The target is a DUF371 domain-containing protein from unclassified Theionarchaea.

Target sequence: MKHVFHCYGHENIRATHYKTIEFTRDSHLTVKGDCIIGVKADFDASELKKLKGKVRITVEVNRLKDTFKAVINPYFDNEEEIVFRKSTYSSKRTLGHKLNRGANRLERSIVELMQNPHTVMKVTIEEITKKRS

Starting antibody Fv, with heavy (HC) and light (LC) chains each numbered sequentially: VH: QVHLQQSGAELMKPGASVKISCKATGYTFRLFFIEWVKQRPGHGLEWLGEILPLNDLTHYNEKFKGKATFTTDTSSNTAYMQLSSLTSEDSAVYYCSRYELLTYSYYWGQGTSVTVSS VL: DIVMTQATPSIPVTPGESVSISCRSNKSPPESSPYIDLYWFLQRPGQSPRLLIFRDFNRASGVPDRFSGSGSGTAFTLRISRVEAADVGIYFCLQYIDYTSTFGAGTKLELK

This is the structural model for those sequences.
Amino acid sequence: MKHVFHCYGHENIRATHYKTIEFTRDSHLTVKGDCIIGVKADFDASELKKLKGKVRITVEVNRLKDTFKAVINPYFDNEEEIVFRKSTYSSKRTLGHKLNRGANRLERSIVELMQNPHTVMKVTIEEITKKRS
Amino acid sequence: QVHLQQSGAELMKPGASVKISCKATGYTFRLFFIEWVKQRPGHGLEWLGEILPLNDLTHYNEKFKGKATFTTDTSSNTAYMQLSSLTSEDSAVYYCSRYELLTYSYYWGQGTSVTVSS
Amino acid sequence: DIVMTQATPSIPVTPGESVSISCRSNKSPPESSPYIDLYWFLQRPGQSPRLLIFRDFNRASGVPDRFSGSGSGTAFTLRISRVEAADVGIYFCLQYIDYTSTFGAGTKLELK
């Protein structure tokens, strides 16, 4: 099972947070939002709630890709933001925990592209299936 | 709307170098890779590599490292490819191209013929 | 090195027939990839290549539904039903892996 959505760049994207990655539906961002890697996100929260277990998050800008892994929080319930955290701390905004890499580990060419408001990022969140028949 | 305009045909001597151009219009030039492709009769298409004008990030096909060199000029929205130490094997049509992931579009220049006389 | 093989260099067809064009890679897409980055292009005489099929076997805009892509692992097929005279040309597959694009040598579709 997977969900695909898009988000946009913003001049204040820095992607420097070492424990967290965030996507927001909001169009506002200051440099204090250092875990946000995309704004104006168009995810469908009802589809996100259907995800279970381990997931791979692939972000793609042009030909550049990067990936993250997390474990879905079954109590996720938010229409405006999705947050992935390294810790097991969870809130309604937390879509996943046990994040393997923070925003600071995102490929820097992707971050540079995402500093332009017209840049579009494709985000795929996909359940990691064990090898099964 | 997206258009890639390549420079004209080149007739070259062995051992020379040539630089061909690809002028982009209709999109934000610095945000997308420009790819280069070689086509010889009987050899099909060969991908030479790509360059991102924003930061000059470059991926070369290993086969063509040292043969092809990519540069860009963001003030004129133009990508360049230089071929060095020309031989008859470099005689081909060379395309620039650009892929747009979100629109699922692939844009090609019209091609530039390079002919290397023996 | 990645090699894309189109084993059949030329296929003669009669308009109205269906045809399949094969493409095989020596490298599977990475297990971590959520996509199959395999593309099909048509190049008509004197023209630049035109995209027909992109990622996950989706048709490009303006491509008729008689064109379809399929495959898994390292083996891929472009199927053209009800071939028309305008479908003649050279068909190339392309695989994109690890920032590298690799073309097949092409399969020419010709009228009998």
């Amino acid at each position: 099972m997977k969900h695909v959505f898009h988000c946009y760049g913003h001049e204040n994207i820095r992607a420097t947070h070492y424990k967290t990655i965030e996507f927001t539906r909001d169009s506002h961002l200051t440099v204090k939002g250092d875990c946000i890697i995309g704004v104006k996100a168009d995810f469908d929260a009802s589809e996100l709630k259907k995800l279970k277990g381990k997931v791979r998050i692939t972000v793609e800008v042009n030909r550049l890709k990067d990936t993250f892994k997390a474990v879905i929080n079954p109590y996720f319930d938010n229409e405006e933001e999705i947050v992935f955290r390294k810790s097991t701390y969870s809130s309604k905004r937390t879509l996943g925990h046990k994040l393997n890499r923070g925003a600071n580990r995102l490929e820097r060419s992707i971050v540079e592209l995402m500093q332009n408001p017209h840049t579009v990022m494709k985000v795929t969140i996909e359940e990691i299936t064990k090898k099964r028949s | 709307q997206v258009h890639l305009q390549q420079s004209g045909a080149e007739l070259m001597k062995p051992g020379a170098s040539v630089k061909i151009s690809c002028k982009a219009t209709g999109y934000t030039f610095r945000l997308f890779f420009i790819e280069w492709v070689k086509q010889r009769p009987g050899h099909g298409l060969e991908w030479l590599g790509e360059i991102l004008p924003l930061n000059d990030l470059t991926h070369y096909n290993e086969k063509f490292k040292g043969k092809a060199t990519f540069t860009t000029d963001t003030s004129s929205n133009t990508a360049y490819m230089q071929l060095s130490s020309l031989t008859s094997e470099d005689s081909a049509v060379y395309y620039c191209s650009r892929y747009e992931l979100l629109t699922y579009s692939y844009y090609w220049g019209q091609g530039t013929s390079v002919t290397v006389s023996s | 090195d990645i090699v894309m093989t189109q084993a059949t260099p030329s296929i003669p067809v009669t308009p109205g027939e269906s045809v399949s064009i094969s493409c095989r890679s020596n490298k599977s897409p990475p297990e971590s990839s959520p996509y199959i980055d395999l593309y099909w292009f048509l190049q008509r005489p004197g023209q630049s290549p035109r995209l027909l099929i992109f990622r996950d076997f989706n048709r490009a805009s303006g491509v008729p539904d008689r064109f379809s892509g399929s495959g898994s692992g390292t083996a891929f097929t472009l199927r053209i039903s009800r071939v028309e005279a305008a479908d003649v040309g050279i068909y190339f597959c392309l695989q994109y892996i690890d920032y590298t694009s690799t073309f097949g040598a092409g399969t020419k579709l010709e009228l009998k």

All structures and outcomes here were predicted by a model, and none was checked in the laboratory.

## Candidate 1: LC Pro34Ile and Tyr35Phe

The starting design served as the parent sequence, the best so far. In its CDR-L1, Pro34 rested on target Thr58 and Thr124 and made a backbone hydrogen bond to Lys2, while Tyr35 hydrogen-bonded to target Thr124. Changing them to Ile and Phe was predicted to destabilize the complex severely. No reliable pose emerged. Losing the proline's rigidity, the tyrosine's hydroxyl or both may have been responsible.

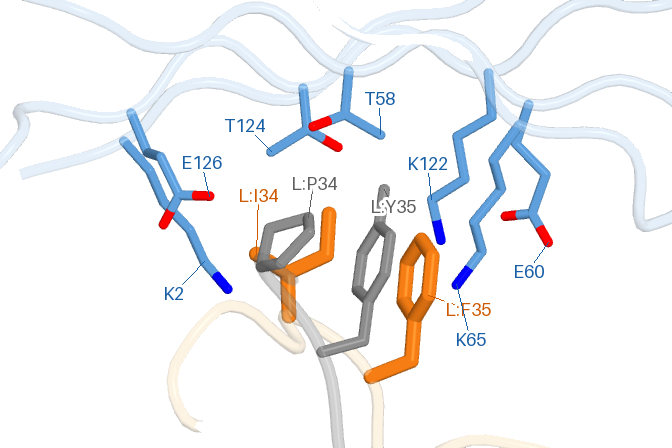
LC Pro34Ile and Tyr35Phe near target Lys2, Thr58, Glu60 and Thr124, with old side chains gray, new ones orange and target residues blue. Here and below, any dashes link polar atoms that lie close in one sampled model; the text goes by what most predictions agree on, which may be fewer bonds.

## Candidate 2: HC Tyr104Phe

Tyr104, in CDR-H3, hydrogen-bonded to target Lys122. With Phe there, the candidate scored far below the parent sequence and could not be placed confidently. A bulky ring without a polar tip may sit poorly beside a lysine, although the result did not show that the hydrogen bond itself was required.

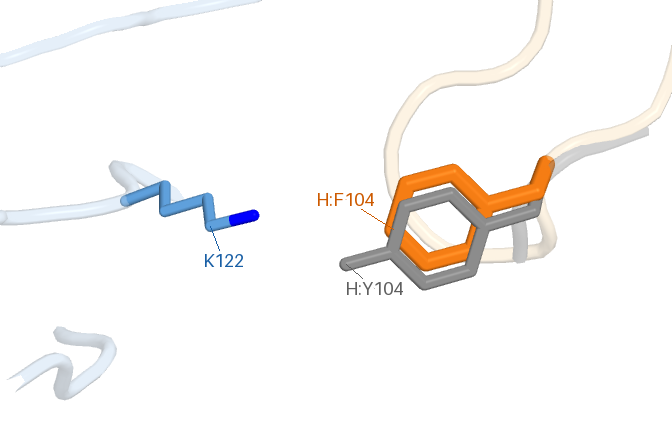
HC Tyr104Phe and target Lys122.

## Candidate 3: HC Leu54Ile and LC Asp56Ser

HC Leu54 lay against Glu112 and Leu113 on a target helix, and LC Asp56 only grazed target Lys2. Predicted affinity decreased sharply with the two changes, and the pose became uncertain. Isoleucine branches nearer the backbone and might fit the helix less well, while serine removes a negative charge near a lysine. Their effects could not be separated.

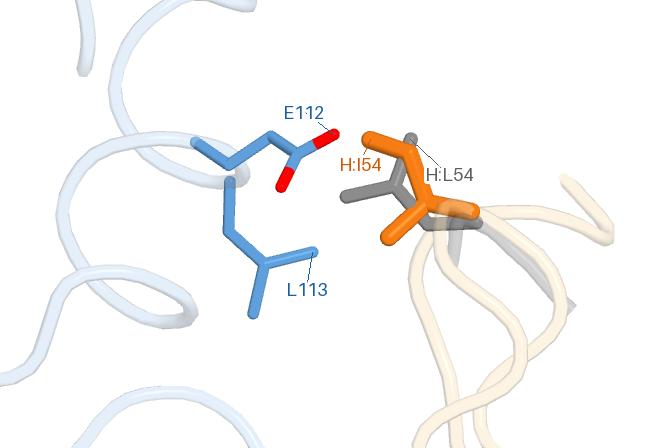
HC Leu54Ile with target Glu112 and Leu113.

## Candidate 4: HC Asp56Gly and LC Ser32Thr

HC Asp56, in CDR-H2, had no consistent contact with the target, whereas LC Ser32 leaned on target Arg56. This candidate ranked better and became the parent sequence.

Gly56 still made no lasting contact, and Thr32 stayed against target Arg56. Nearby, LC Tyr35 moved its hydrogen bond from target Thr124 to Glu60, a charged acceptor well suited to a hydroxyl. Threonine's extra methyl may have settled CDR-L1, or glycine may have relaxed CDR-H2, but neither change was tried alone.

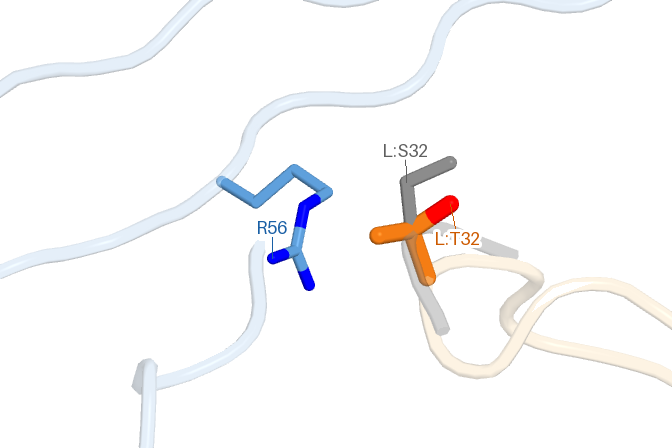
LC Ser32Thr beside target Arg56.

## Candidate 5: LC Thr32Asn and Arg55Glu

Thr32 contacted target Arg56. Arg55, in CDR-L2, formed a salt bridge with target Glu60 but also lay near the positive Lys122. Together, the changes were predicted to be very damaging, leaving no trustworthy pose. Reversing the charge at position 55 would turn attraction to Glu60 into repulsion, plausibly outweighing any benefit near Lys122. Asn32 may also have contributed.

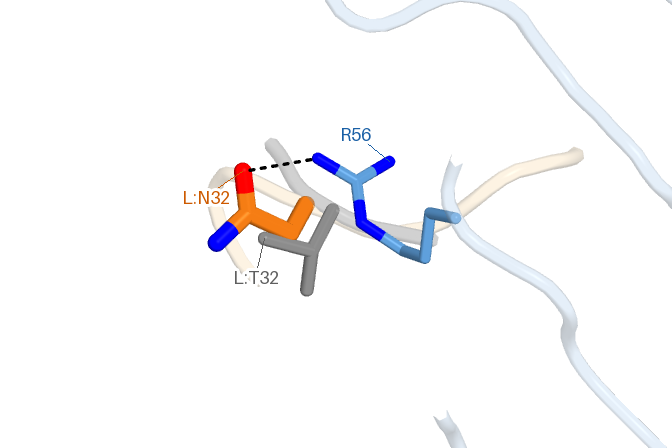
LC Thr32Asn beside target Arg56.

## Candidate 6: HC Phe33Asn and LC Tyr96Thr

Both original rings met the same target loop. HC Phe33 covered target Arg63 and Leu64, while LC Tyr96 lay against Arg63 and hydrogen-bonded to its backbone. The candidate ranked far worse, without a dependable model of the complex. Aromatic faces suit arginine's flat, charged end, and two small polar residues probably could not replace that enclosure.

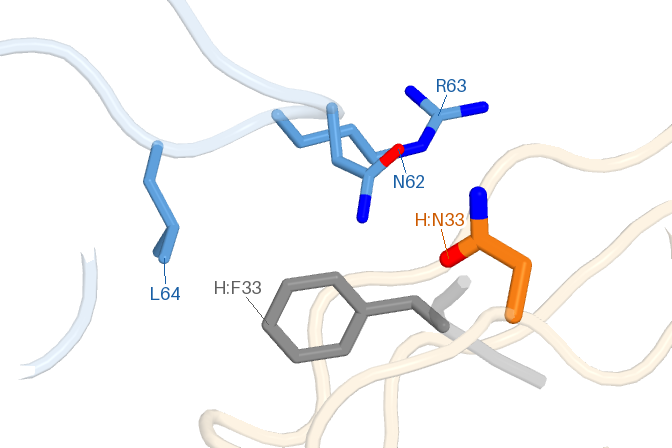
HC Phe33Asn with target Asn62, Arg63 and Leu64.

## Candidate 7: HC Leu57Asp and Leu101Pro

Leu57 of CDR-H2 touched target Leu64, and Leu101 of CDR-H3 rested on target Glu60. Substituting Asp and Pro brought a large decrease in predicted affinity, and no convincing pose was found. Aspartate would put a short, charged group against a hydrophobic residue, and proline could distort CDR-H3. Either might account for the loss.

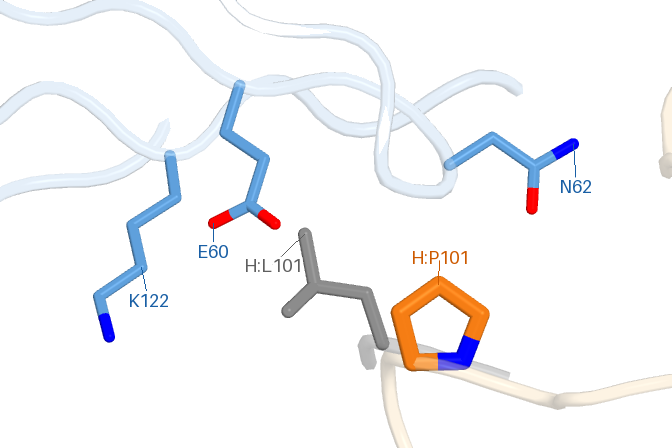
HC Leu101Pro near target Glu60, Asn62 and Lys122.

## Candidate 8: HC Phe33Thr and LC Tyr99Ile

HC Phe33 contacted target Arg63 and Leu64, and LC Tyr99, in CDR-L3, also lay against Leu64. The pair of changes scored far below the parent sequence, with the binder's position unresolved. As in candidate 6, two rings had been removed from around this part of the target. That suggested a need for broad side chains there, without singling out Phe33.

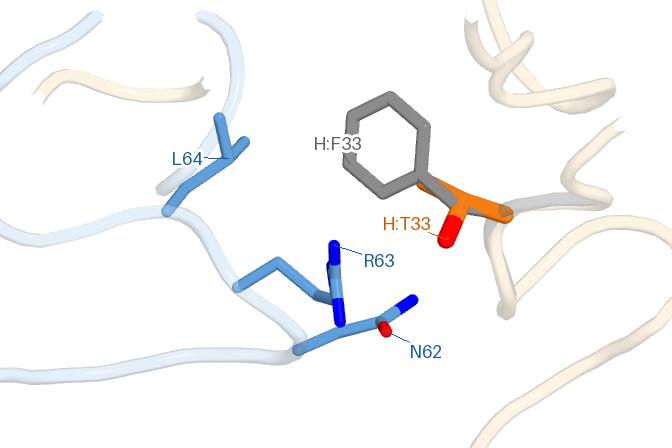
HC Phe33Thr overlaid on the parent's pose, with target Asn62, Arg63 and Leu64.

## Candidate 9: HC Arg30Pro and Tyr104Arg

In the parent sequence, Arg30 only brushed target Asn116, and Tyr104 now had only marginal contact with target Lys122. The changes were predicted to destabilize the complex greatly and gave no reliable pose. Such light contacts hardly explained so large a loss. Proline may have strained CDR-H1, or Arg104 may have been repelled by Lys122.

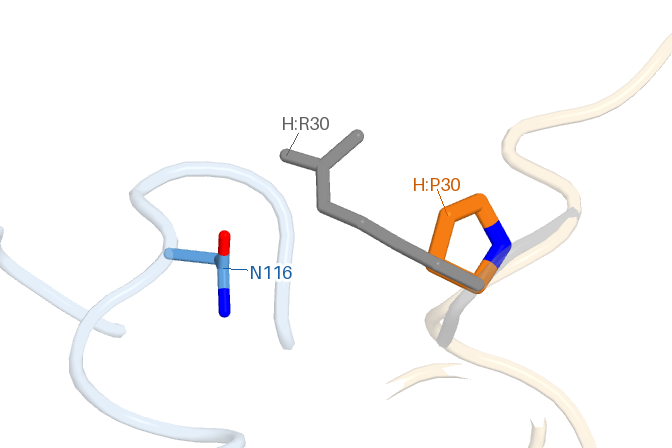
HC Arg30Pro overlaid on the parent's pose, with target Asn116.

## Candidate 10: HC Tyr104Ala

This change removed the ring that grazed target Lys122. It was predicted to be tolerated, ranking about level with the parent sequence, which was kept.

Ala104 had no persistent target contact. Elsewhere, LC Ser33 gained a hydrogen bond to target Lys65, and LC Pro34 lost its backbone bond to target Lys2. Tyr104 therefore seemed dispensable in this parent. Position 104 may matter more for what it should exclude, although the contacts did not explain why Phe had fared so much worse in the starting design.

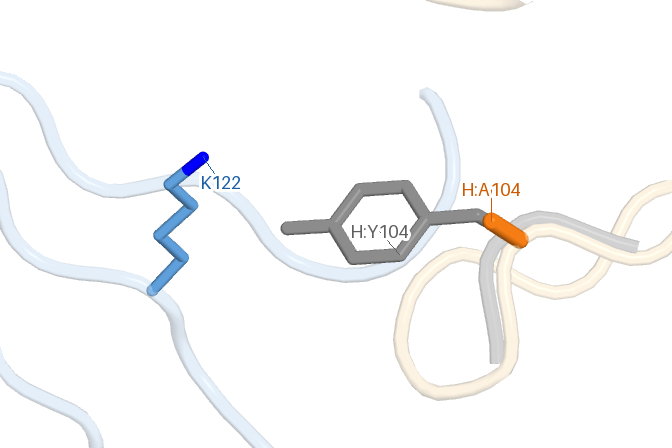
HC Tyr104Ala and target Lys122.

## Candidate 11: HC Phe32Tyr and Leu57Lys

Phe32, in CDR-H1, sat against target Asn62, and Leu57 against target Leu64. Predicted affinity was essentially unchanged by the two changes, so the parent sequence stayed.

Tyr32 preserved the Asn62 contact. Lys57 still reached target Leu64 and added a salt bridge to Glu107. Unlike the aspartate in candidate 7, lysine has a long hydrocarbon stem that can probably stand in for leucine. The new salt bridge came with no net gain, perhaps because exposed charges are already well satisfied by water.

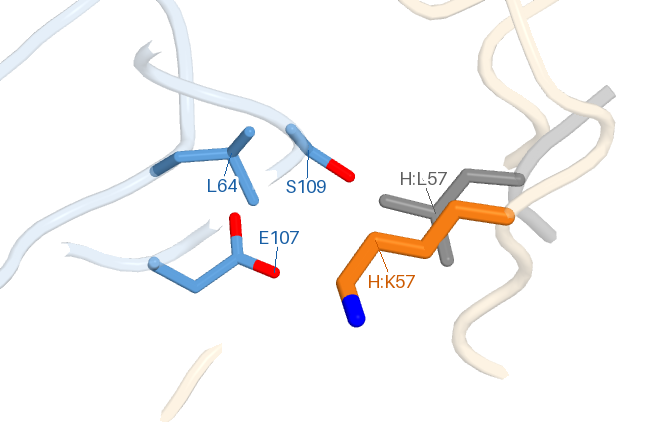
HC Leu57Lys with target Leu64, Glu107 and Ser109.

## Candidate 12: HC Phe32Trp and LC Tyr35Phe

HC Phe32 contacted target Asn62, while LC Tyr35 hydrogen-bonded to target Glu60 and lay along Lys65. This candidate scored below the parent sequence.

Trp32 kept the Asn62 contact, but Phe35 only skimmed target Glu60, Lys122 and Thr124, and LC Pro34 came away from target Thr58. The missing hydroxyl may have loosened CDR-L1, though a cost from the bulkier tryptophan could not be excluded.

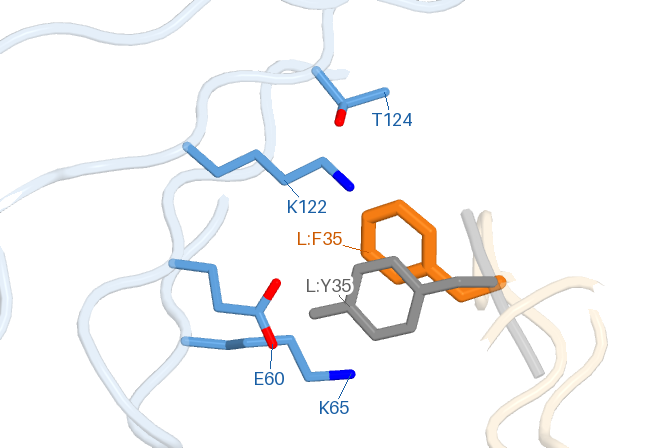
LC Tyr35Phe among target Glu60, Lys65, Lys122 and Thr124.

## Candidate 13: HC Phe32Leu and Tyr104Arg

Phe32 rested on target Asn62, and Tyr104 lay at the edge of contact with target Lys122. With Leu and Arg in their places, the design ranked far worse and had no credible pose. Both candidates carrying Arg104 had now lost heavily, consistent with repulsion from Lys122. Each had a second change, however, and here the loss of the ring at position 32 could also have mattered.

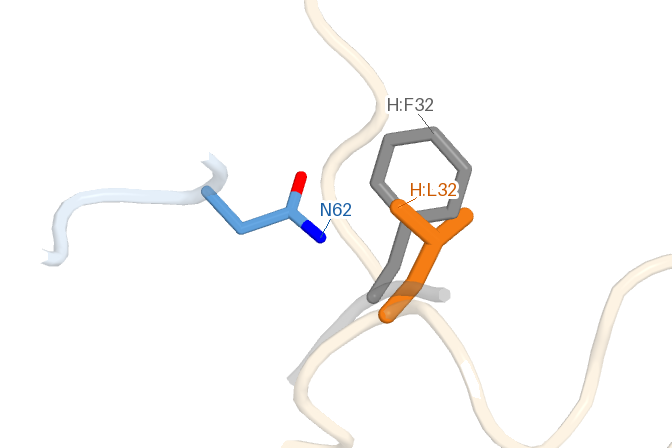
HC Phe32Leu beside target Asn62.

## Candidate 14: LC Pro34Lys

Pro34 sat on Thr58 and Thr124 in the target's strands, with its backbone hydrogen-bonded to Lys2. The single change was predicted to be severely damaging, and the complex could not be modelled with confidence. Lysine would bring positive charge near target Lys2, but neutral isoleucine had also been part of a large loss in candidate 1. A reason fitting both is that the compact, rigid proline shapes CDR-L1 to this surface.

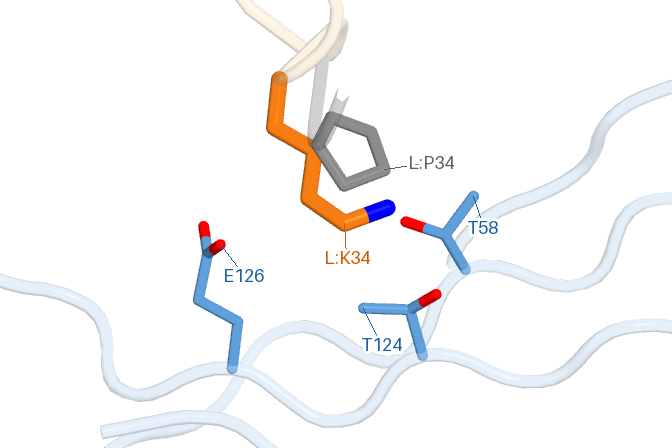
LC Pro34Lys with target Thr58, Thr124 and Glu126.

## Candidate 15: HC Tyr99Trp

HC Tyr99, at the base of CDR-H3, lay against target Arg63. Tryptophan there was predicted to stabilize the complex, and the change was carried into a new parent sequence.

Trp99 covered both Asn62 and Arg63 of the target. HC Glu35 and Glu50 also closed in against Arg63, and HC Leu101 gained contact with target Lys122. The wider ring probably completed the pocket around the arginine, offering an electron-rich face to its positive charge.

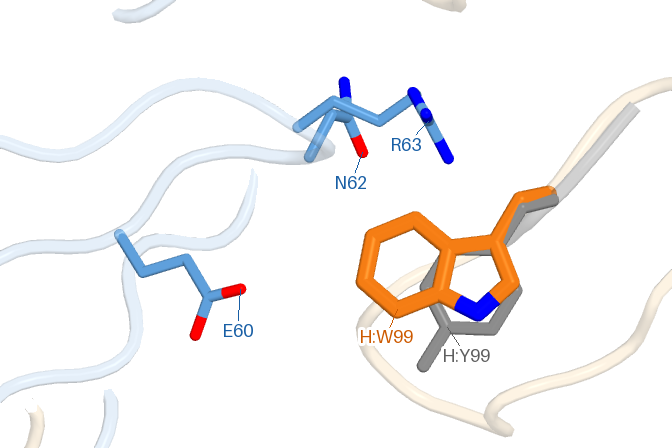
HC Tyr99Trp with target Glu60, Asn62 and Arg63.

## Candidate 16: LC Ser33Glu and Ile97Leu

Ser33 made only glancing contact with target Lys65, and Ile97 had no regular target partner. Predicted affinity decreased with these changes, and the parent sequence was retained.

Glu33 formed a salt bridge with target Lys65, while Leu97 remained out of steady contact. LC Tyr35 shifted against target Lys122 and traded its Glu60 hydrogen bond for one to Thr124, reversing the switch seen in candidate 4. The salt bridge may have come at the cost of a better CDR-L1 arrangement, although Leu97 could have acted indirectly.

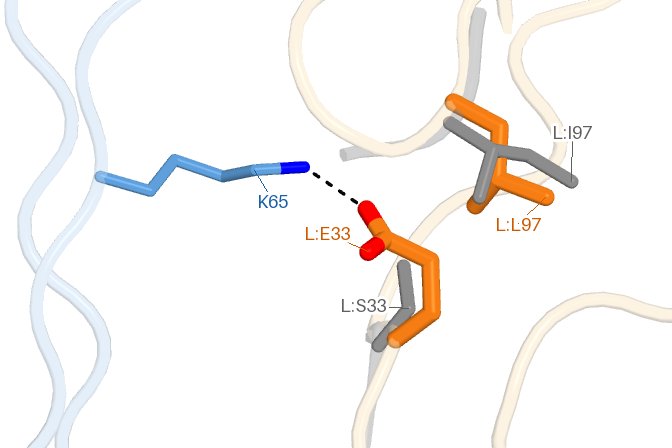
LC Ser33Glu and Ile97Leu, with target Lys65.

## Candidate 17: LC Tyr99Asn

In this parent sequence, LC Tyr99 lay across target Arg63 and Leu64 and hydrogen-bonded to the backbone of Lys65. The asparagine variant ranked worse and was not kept.

Asn99 scarcely reached target Arg63. HC Glu35 and Glu50 lost their close packing against that arginine, and LC Tyr96 lost its hydrogen bond to the Arg63 backbone. The tyrosine thus appeared to brace the whole pocket, consistent with the loss in candidate 8, where isoleucine was one of the changes.

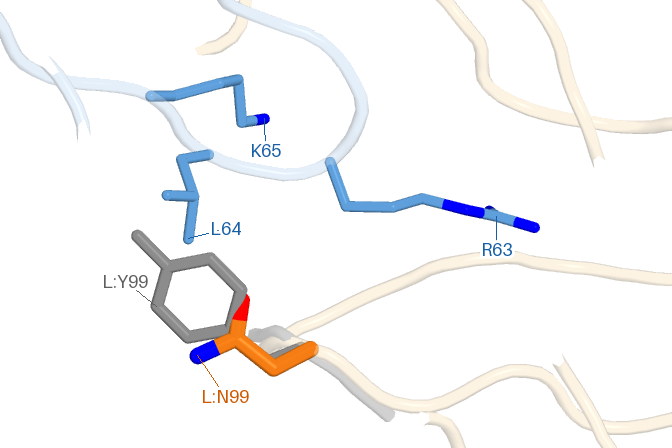
LC Tyr99Asn with target Arg63, Leu64 and Lys65.

## The resulting design and the target's preferences

The best design overall was candidate 15, which carried HC Asp56Gly, HC Tyr99Trp and LC Ser32Thr. It ranked better than the start and had a confidently predicted interface.

Final sequence: VH: QVHLQQSGAELMKPGASVKISCKATGYTFRLFFIEWVKQRPGHGLEWLGEILPLNGLTHYNEKFKGKATFTTDTSSNTAYMQLSSLTSEDSAVYYCSRWELLTYSYYWGQGTSVTVSS VL: DIVMTQATPSIPVTPGESVSISCRSNKSPPETSPYIDLYWFLQRPGQSPRLLIFRDFNRASGVPDRFSGSGSGTAFTLRISRVEAADVGIYFCLQYIDYTSTFGAGTKLELK

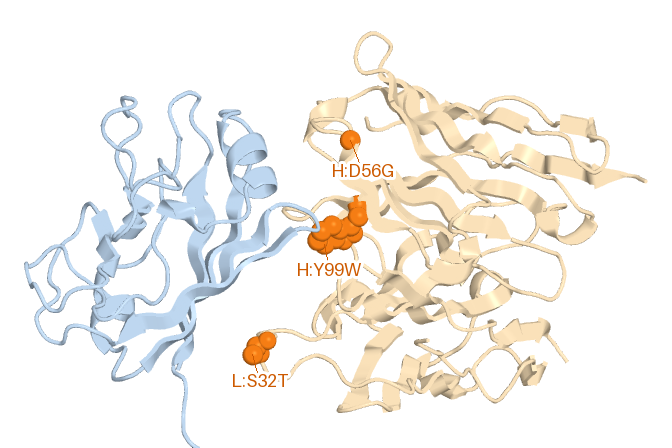
The whole final complex, with the target pale blue, the binder pale orange and side chains that differ from the start as orange spheres.

Above all, the predictions favored enclosing target Arg63 and its neighbors Asn62 and Leu64. Aromatic residues at HC 32, 33 and 99 and LC 96 and 99 lined this site, while HC Glu35 and Glu50 supplied salt bridges to Arg63. The clearest evidence was for tryptophan at HC 99 and tyrosine at LC 99.

On the target's strands, the models favored LC Pro34 against Thr58 and Thr124, and both the hydroxyl of LC Tyr35 and the positive charge of LC Arg55 facing Glu60, though the last two were changed only in pairs. HC Leu31, Leu52 and Leu54 gave hydrophobic cover to target Leu113, and a long side chain at HC 57, leucine or lysine, suited target Leu64.

The predictions argued against shrinking the rings around target Arg63, replacing LC Pro34 or placing phenylalanine at HC 104, where alanine was tolerated. Less directly, they disfavored arginine at HC 104, an acid at LC 55 and new prolines in the HC loops. Neither candidate that added a peripheral salt bridge improved predicted affinity, whereas a fuller fit around target Arg63 did.